# Tuning a minibinder against a CENP-V/GFA domain

The target is a CENP-V/GFA domain-containing protein from Stappiaceae, and the sequence here may be just one domain of it.

Target sequence: MPEFKGGCLCGAIQYEVTGKPVNMWNCHCTDCQKSSGASYATNVFVKVPDLTITKGEPDKFQHQADSGNTMTKEYCSNCGSQLFNGNSGRPAIKVIRAGTIDDPSFVVPRANIYASRALPAAIEGTEIPTFDEMPPDPSVFFSS

The site combines strand residues, including V22, N23, W25, F45 and I93, with loops around N69, R90 and Y114. The target's M134–P138 loop also contributes, as do the helical F141 and F142.

The starting binder has 63 residues, forming three helices and a short tail: YGRLIKILKKFIKKGLKKDQKEAYEYSEKFKEYLRKKNKNNKEAIYLVDYYVDMFIIYVAAPV

The predicted pose of the binder on its target:
């Protein structure tokens, strides 16, 4: 049985995930804002072997990050929903956009990253650990 | 599991001194090594994967 399921707005693309997510964070960087059309992206990281597309096939848009990594955004060409993001620096791990998850009640982001680019209202009053860029130390991502 | 967590935390500290490409290669090699050492212990395998994969996510710059 899968840990969770999701799909695009129109239903043409559906997926299942069989393993627990590795990590979750809110990214406020400009790329995430522009690619999603939202104030930020809530990213759920999963192992590629745990992810199965059960219906349809996403289209792809590739671009190069400032780091030199190739980013691959996967979306539904019929309705525009962005579902996944790949990073050539971590080929065995893929991002799922939390907004495509059918029951997202388990999604608890561990940090706000690149908050220097955040819309002020998106982080106002947040209790989630918030960083202008990446956290200087990965300890925020390890649960006790 | 205290020894394993201590080993994993030392791995992270060493990996933080590497650039992104070196850190990824180092991490995958270290994960394989520890998974083989603990192949019959599912709880240890989970812990290895959790620490190493989380570190890989951290060092792979999102921008």
């Amino acid at each position: 049985m899968p840990e969770f399921k999701g799909g695009c707005l129109c239903g043409a693309i559906q997926y299942e995930v069989t393993g627990k997510p590795v990590n979750m964070w809110n990214c406020h960087c400009t790329d995430c804002q522009k690619s999603s059309g939202a104030s930020y992206a809530t990213n759920v990281f999963v192992k590629v072997p745990d992810l199965t597309i059960t219906k349809g096939e996403p289209d792809k848009f590739q671009h190069q990050a400032d780091s030199g990594n190739t980013m691959t955004k996967e979306y539904c060409s019929n309705c525009g929903s962005q579902l996944f993001n790949g990073n050539s620096g971590r080929p065995a791990i893929k991002v799922i956009r939390a907004g495509t998850i059918d029951d997202p009640s388990f999604v608890v982001p561990r940090a706000n990253i690149y908050a220097s680019r955040a819309l002020p209202a998106a982080i106002e009053g947040t209790e989630i650990p918030t960083f202008d860029e990446m956290p200087p130390d990965p300890s925020v991502f390890f649960s006790s | 599991y205290g020894r394993l967590i201590k080993i994993l935390k030392k791995f992270i500290k060493k990996g933080l001194k590497k650039d992104q490409k070196e850190a990824y290669e180092y991490s995958e090699k270290f994960k394989e090594y520890l998974r083989k050492k603990n192949k019959n212990n599912k709880e240890a395998i989970y812990l290895v994967d959790y620490y190493v994969d989380m570190f890989i996510i951290y060092v792979a710059a999102p921008v």

The structures, contacts and effects on binding described here are all computed, not measured. Each mutant is made from and compared with the working design, meaning the best sequence up to that point. Changes are always to the binder.

## Q20N, Y51E, Y58K and A60V

Together, Q20N, Y51E, Y58K and A60V are predicted to weaken binding severely. In the starting binder, Q20 hydrogen-bonds to target N69, Y51 rests on target F142, and A60 lies against target G89 and R90. Binder Y58, on helix 3, packs along the target's M134–P138 loop and hydrogen-bonds to its backbone. The mutant cannot be placed reliably. Trading aromatic rings for charges is a plausible cause, though no change is isolated.

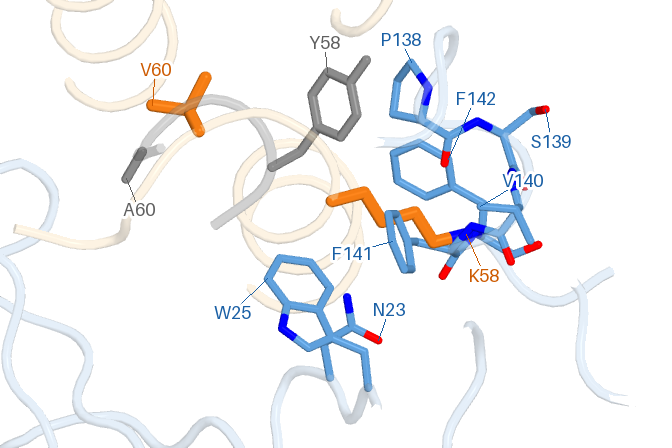
Y58K and A60V laid onto the earlier pose near target W25, P138, F141 and F142, with old side chains gray, new ones orange and target residues blue. These views use one predicted model apiece and draw its polar contacts as dashes; some don't hold up in repeat predictions, and the text doesn't count them.

## L16F and Y58E

Computed binding goes down with L16F and Y58E. Binder L16, on helix 1, and Y58 both originally touch target P138, and the mutant's position is too uncertain to assign new contacts. Glutamate seems a poor substitute for a ring lying against proline, especially near the target's acidic D137, but the bulkier F16 may also contribute.

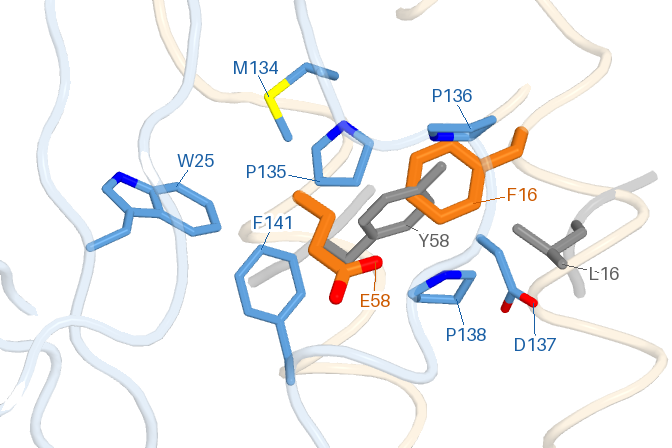
Y58E and L16F beside the target's M134–P138 loop and F141.

## M54T and A61D

M54T with A61D is predicted to improve binding. On helix 3, M54 packs against target N23, F141 and F142. Threonine keeps the phenylalanine contacts and hydrogen-bonds to N23, so its methyl and hydroxyl appear to suit this mixed surface. In the tail, D61 retains alanine's backbone hydrogen bond to target N87 and adds bonds to target S67, N69 and R90.

Either change could account for the gain, which comes despite binder D53 losing its salt bridge to target K47. Both enter the working design.

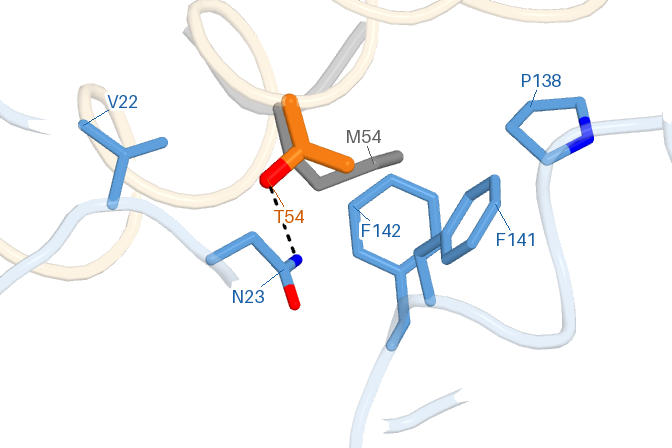
M54T among target V22, N23, P138, F141 and F142.

## Y51K and Y58R

The calculation strongly disfavors Y51K with Y58R. The tyrosines cover target F142 and the M134–P138 loop, respectively, and no dependable binding arrangement emerges without them. Lysine and arginine have long carbon chains, but these probably cannot stand in for aromatic rings on such nonpolar surfaces.

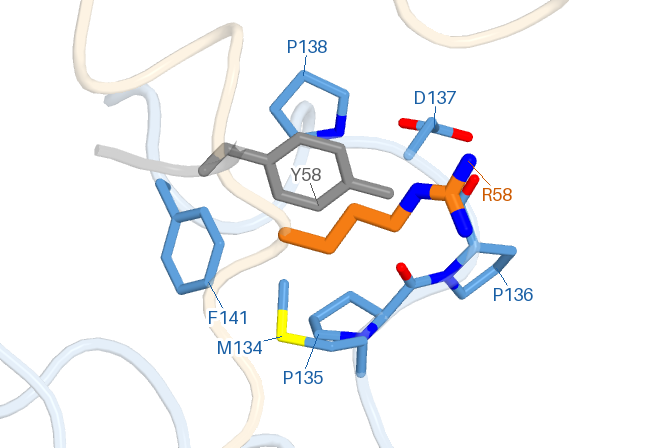
Y58R laid onto the earlier pose, beside target M134–P138 and F141.

## L16A, Q20W and Y51V

L16A, Q20W and Y51V are jointly predicted to impair binding. Alanine at 16 gives up leucine's contact with target P138. On helix 2, W20 lies against target N69 and G89, replacing glutamine's hydrogen bond to N69. Binder V51 still touches target F142, though valine offers less surface than tyrosine. Any of these could be responsible.

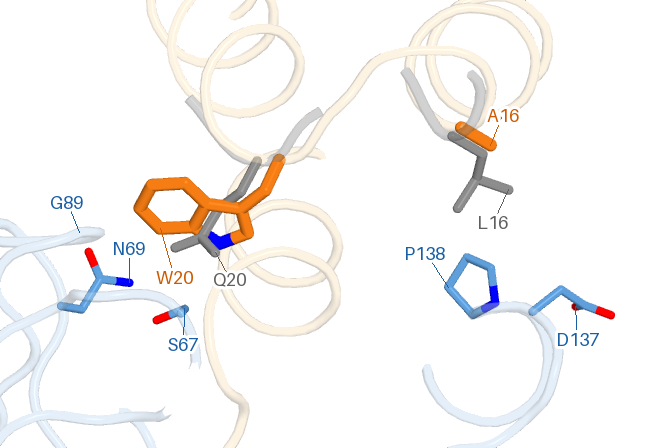
Q20W and L16A with target N69, G89 and P138.

## A60S

Computed binding goes up with A60S alone. At the end of helix 3, serine keeps alanine's packing against target R90 and its backbone hydrogen bond to target N87. The backbone bond to R90 disappears, as do binder D61's bonds to target S67 and N69. Serine may suit these polar surroundings, but the contacts do not explain the gain. S60 is carried forward.

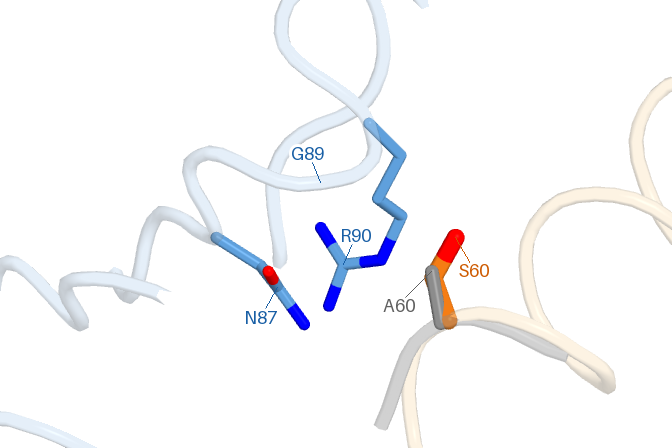
A60S next to target N87, G89 and R90.

## Y51R

On its own, Y51R is predicted to diminish binding sharply. Tyrosine here leans on target F142, whereas the arginine mutant has no trustworthy pose. This isolates position 51 and suggests that a flexible, charged side chain is a poor partner for that phenylalanine. It also means the earlier mutants carrying Y51E or Y51K cannot be blamed on position 58 alone.

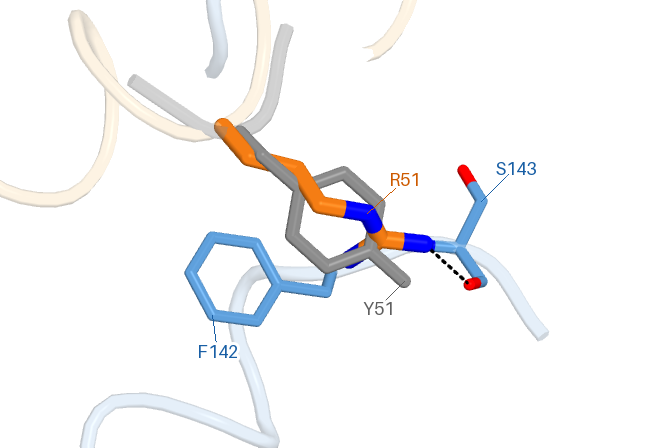
Y51R beside target F142 and S143.

## K18M, Y50F and V63T

The combination of K18M, Y50F and V63T is predicted to strengthen binding. Binder loop position 18 makes no lasting target contact either way. Without its hydroxyl, residue 50 loses hydrogen bonds to target R110 and the backbone of target F141 and S143, but packs against target R110 and F142.

At the binder's tip, T63 exchanges valine's backbone bond to target Y114 for one to target N43, and nestles against target C27, C29 and Y114. Binder S60 also gains a hydrogen bond to target R90. The credit cannot be divided, and all three changes are kept.

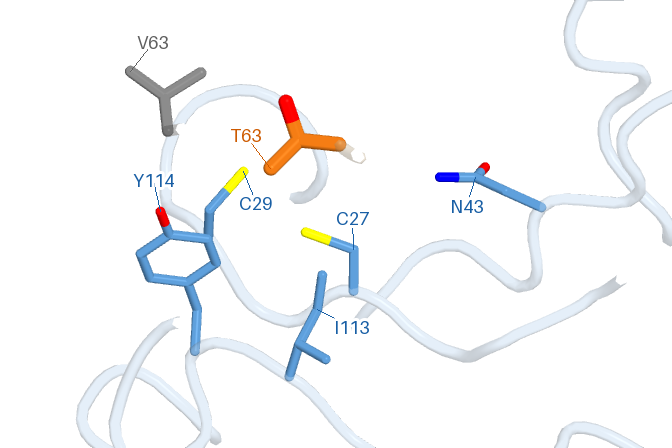
V63T near target C27, C29, N43 and Y114, with the old binder laid onto the new pose.

## Y24F and D61Y

Y24F and D61Y leave computed binding about level. On helix 2, Y24 rests on target P91, while F24 only grazes that loop. Binder Y61 replaces aspartate's backbone bond to target R90 with packing against target W25, C27, I113, Y114 and M134. However, binder P62 loses its hold on W25, so gains and losses may cancel. Neither change is kept.

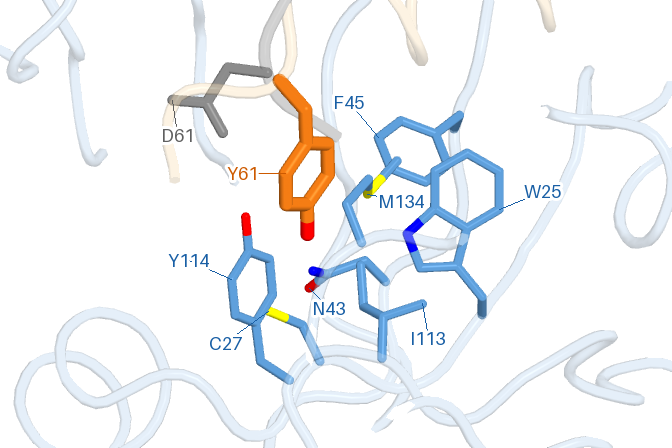
D61Y among target W25, C27, I113, Y114 and M134.

## Y46E

Y46E has little effect on predicted binding. The helix 3 tyrosine lies against target K20, and glutamate hardly reaches it. Opposite charges look attractive on paper, but no salt bridge appears. The working design retains Y46.

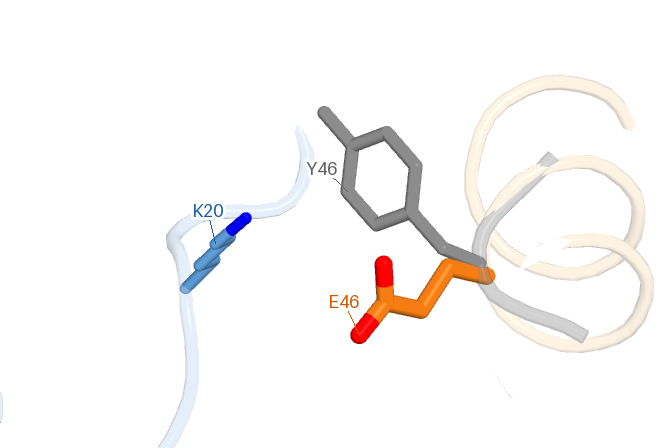
Y46E beside target K20.

## Y24G, Y46F, Y51L and I57L

Computed binding goes down steeply with Y24G, Y46F, Y51L and I57L. Binder positions 24 and 46 let go of target P91 and K20, respectively. L51 still meets target F142, and L57 keeps isoleucine's target partners V22, W25, F45, R90 and I93. Glycine may loosen helix 2, and the leucines may fit less snugly despite having the same neighbors, but these effects cannot be separated.

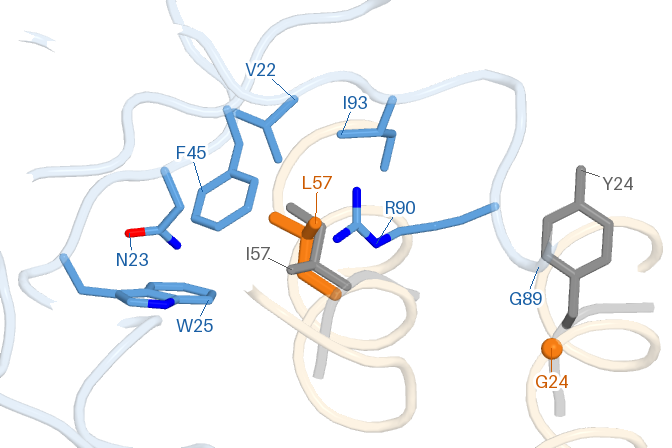
I57L and Y24G with target V22, W25, F45, R90 and I93.

## Q20R, D53E and Y58K

Q20R, D53E and Y58K are predicted to impair binding greatly. Binder R20 touches target S67 in place of glutamine's hydrogen bond to target N69. E53 keeps aspartate's packing against target V22 and I93 and also reaches target K47.

Binder K58 contacts target M134, P135 and P136, but loses tyrosine's packing against target D137, P138 and F141 and its bonds to the backbone of P136 and D137. That reduced coverage is a likely contributor.

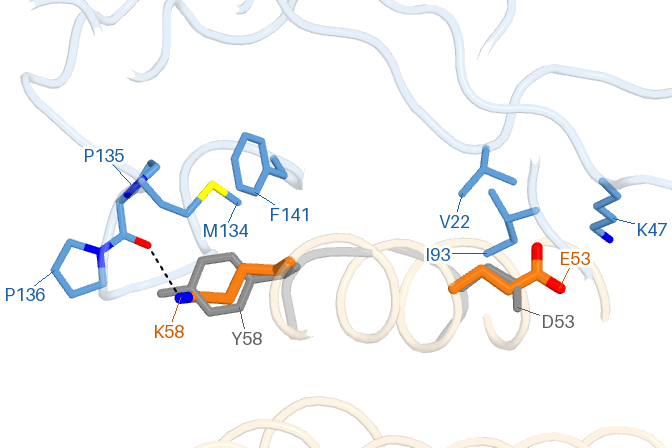
Y58K and D53E with target V22, K47, I93, M134 and P136.

## D53T, I57L, S60N and P62V

The set D53T, I57L, S60N and P62V is heavily disfavored by the calculation. T53 preserves packing against target V22 and I93, but L57 loses V22, and N60 lacks serine's hydrogen bond to target R90. Binder V62 touches target W25 and F45, giving up proline's backbone bond to W25 and its contacts with target I113 and M134.

Both mutants containing I57L fare badly, hinting that isoleucine's shape matters, although it is never changed alone.

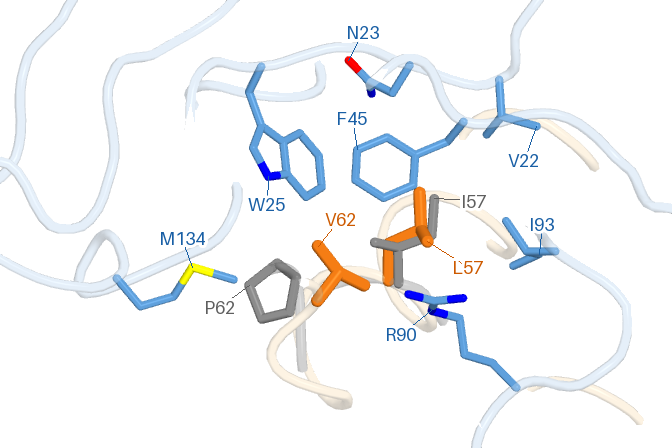
I57L and P62V near target V22, W25, F45, I93 and M134.

## Y1N, Y33E, P62A and T63Q

Y1N, Y33E, P62A and T63Q are predicted to boost binding. Binder positions 1 and 33 have no persistent target contact before or after. A62 leaves proline's target partners W25, I113 and M134 for target M71, and its backbone bonds to target N87 and R90.

Binder Q63 keeps threonine's contact with target C27, gives up target C29, N43 and Y114, and gains packing against target I113, a hydrogen bond to W25 and a backbone bond to target N85. Removing proline may let the tail settle differently, with the longer glutamine reaching W25. All four changes join the working design.

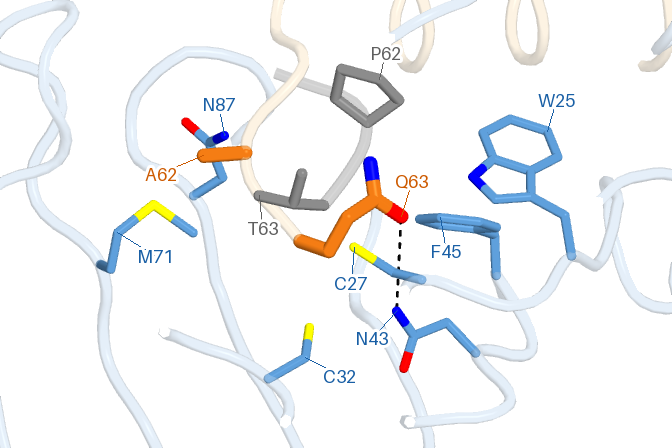
T63Q and P62A among target W25, C27, N43, M71 and N87.

## D49A and D61S

With D49A and D61S, binding is predicted to weaken. D49, on helix 3, forms a salt bridge with target K47, which alanine merely brushes. S61 replaces aspartate's hydrogen bond to target Y114 with a backbone one, bonds to target R90 and touches target M134. The missing charge pair may outweigh these additions, though binder T54 and I56 also lose some packing.

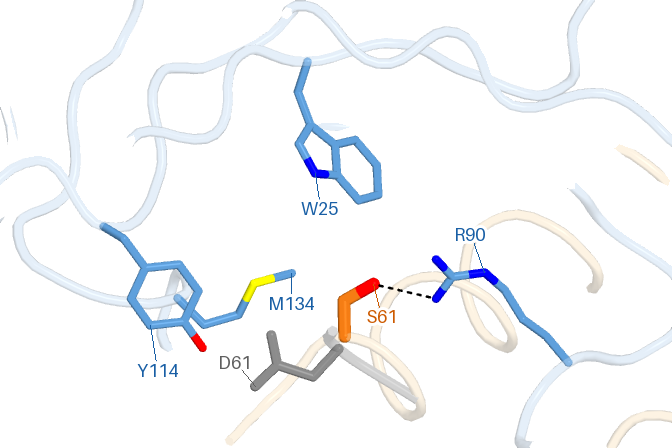
D61S with target W25, R90, Y114 and M134.

## K10S, I45L and L47I

Computed binding is essentially unchanged by K10S, I45L and L47I. These binder positions, on helices 1 and 3, stay out of regular contact with the target in both versions, which fits the neutral result. The changes are not carried forward.

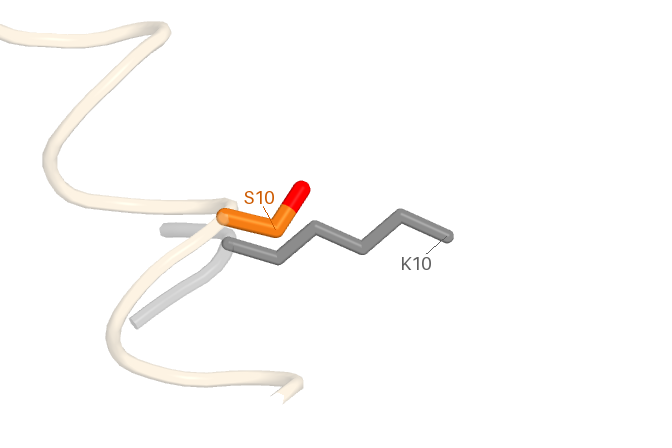
K10S, with no target residue close enough to be drawn.

## The resulting design

The best design overall is the Y1N, Y33E, P62A and T63Q mutant, which also inherits K18M, Y50F, M54T, A60S and A61D. It is predicted to bind far better than the start, with a confidently modelled interface.

Final sequence: NGRLIKILKKFIKKGLKMDQKEAYEYSEKFKEELRKKNKNNKEAIYLVDFYVDTFIIYVSDAQ

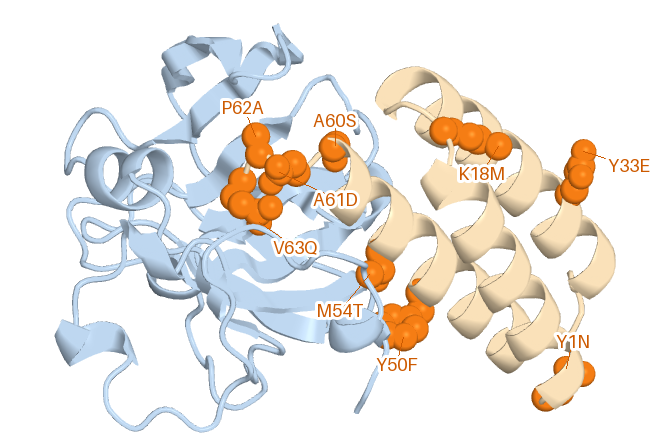
The final complex, with the target pale blue, the binder pale orange and side chains that differ from the start as orange spheres.

## What this target wants from a binder

The predictions favor an interface built on helix 3, with Y51 against target F142, Y58 along the target's M134–P138 loop, and I57 on the nonpolar strand surface around target W25. The evidence is cleanest for Y51, since the others change only in combinations. Binder I12, L16 and F50 supply nonpolar support.

The favored designs also have a small polar threonine at 54 for target N23, glutamine at 20 for target N69, and an acid at 49 for target K47. Serine is preferred to alanine at 60. The tail is more adaptable, and does best in the calculation with D61, A62 and Q63 hydrogen-bonding through side chains and backbone.

The predictions argue against charges at binder positions 51 and 58 and, more tentatively, against leucine at 57, glycine at 24 or giving up the salt bridge at 49.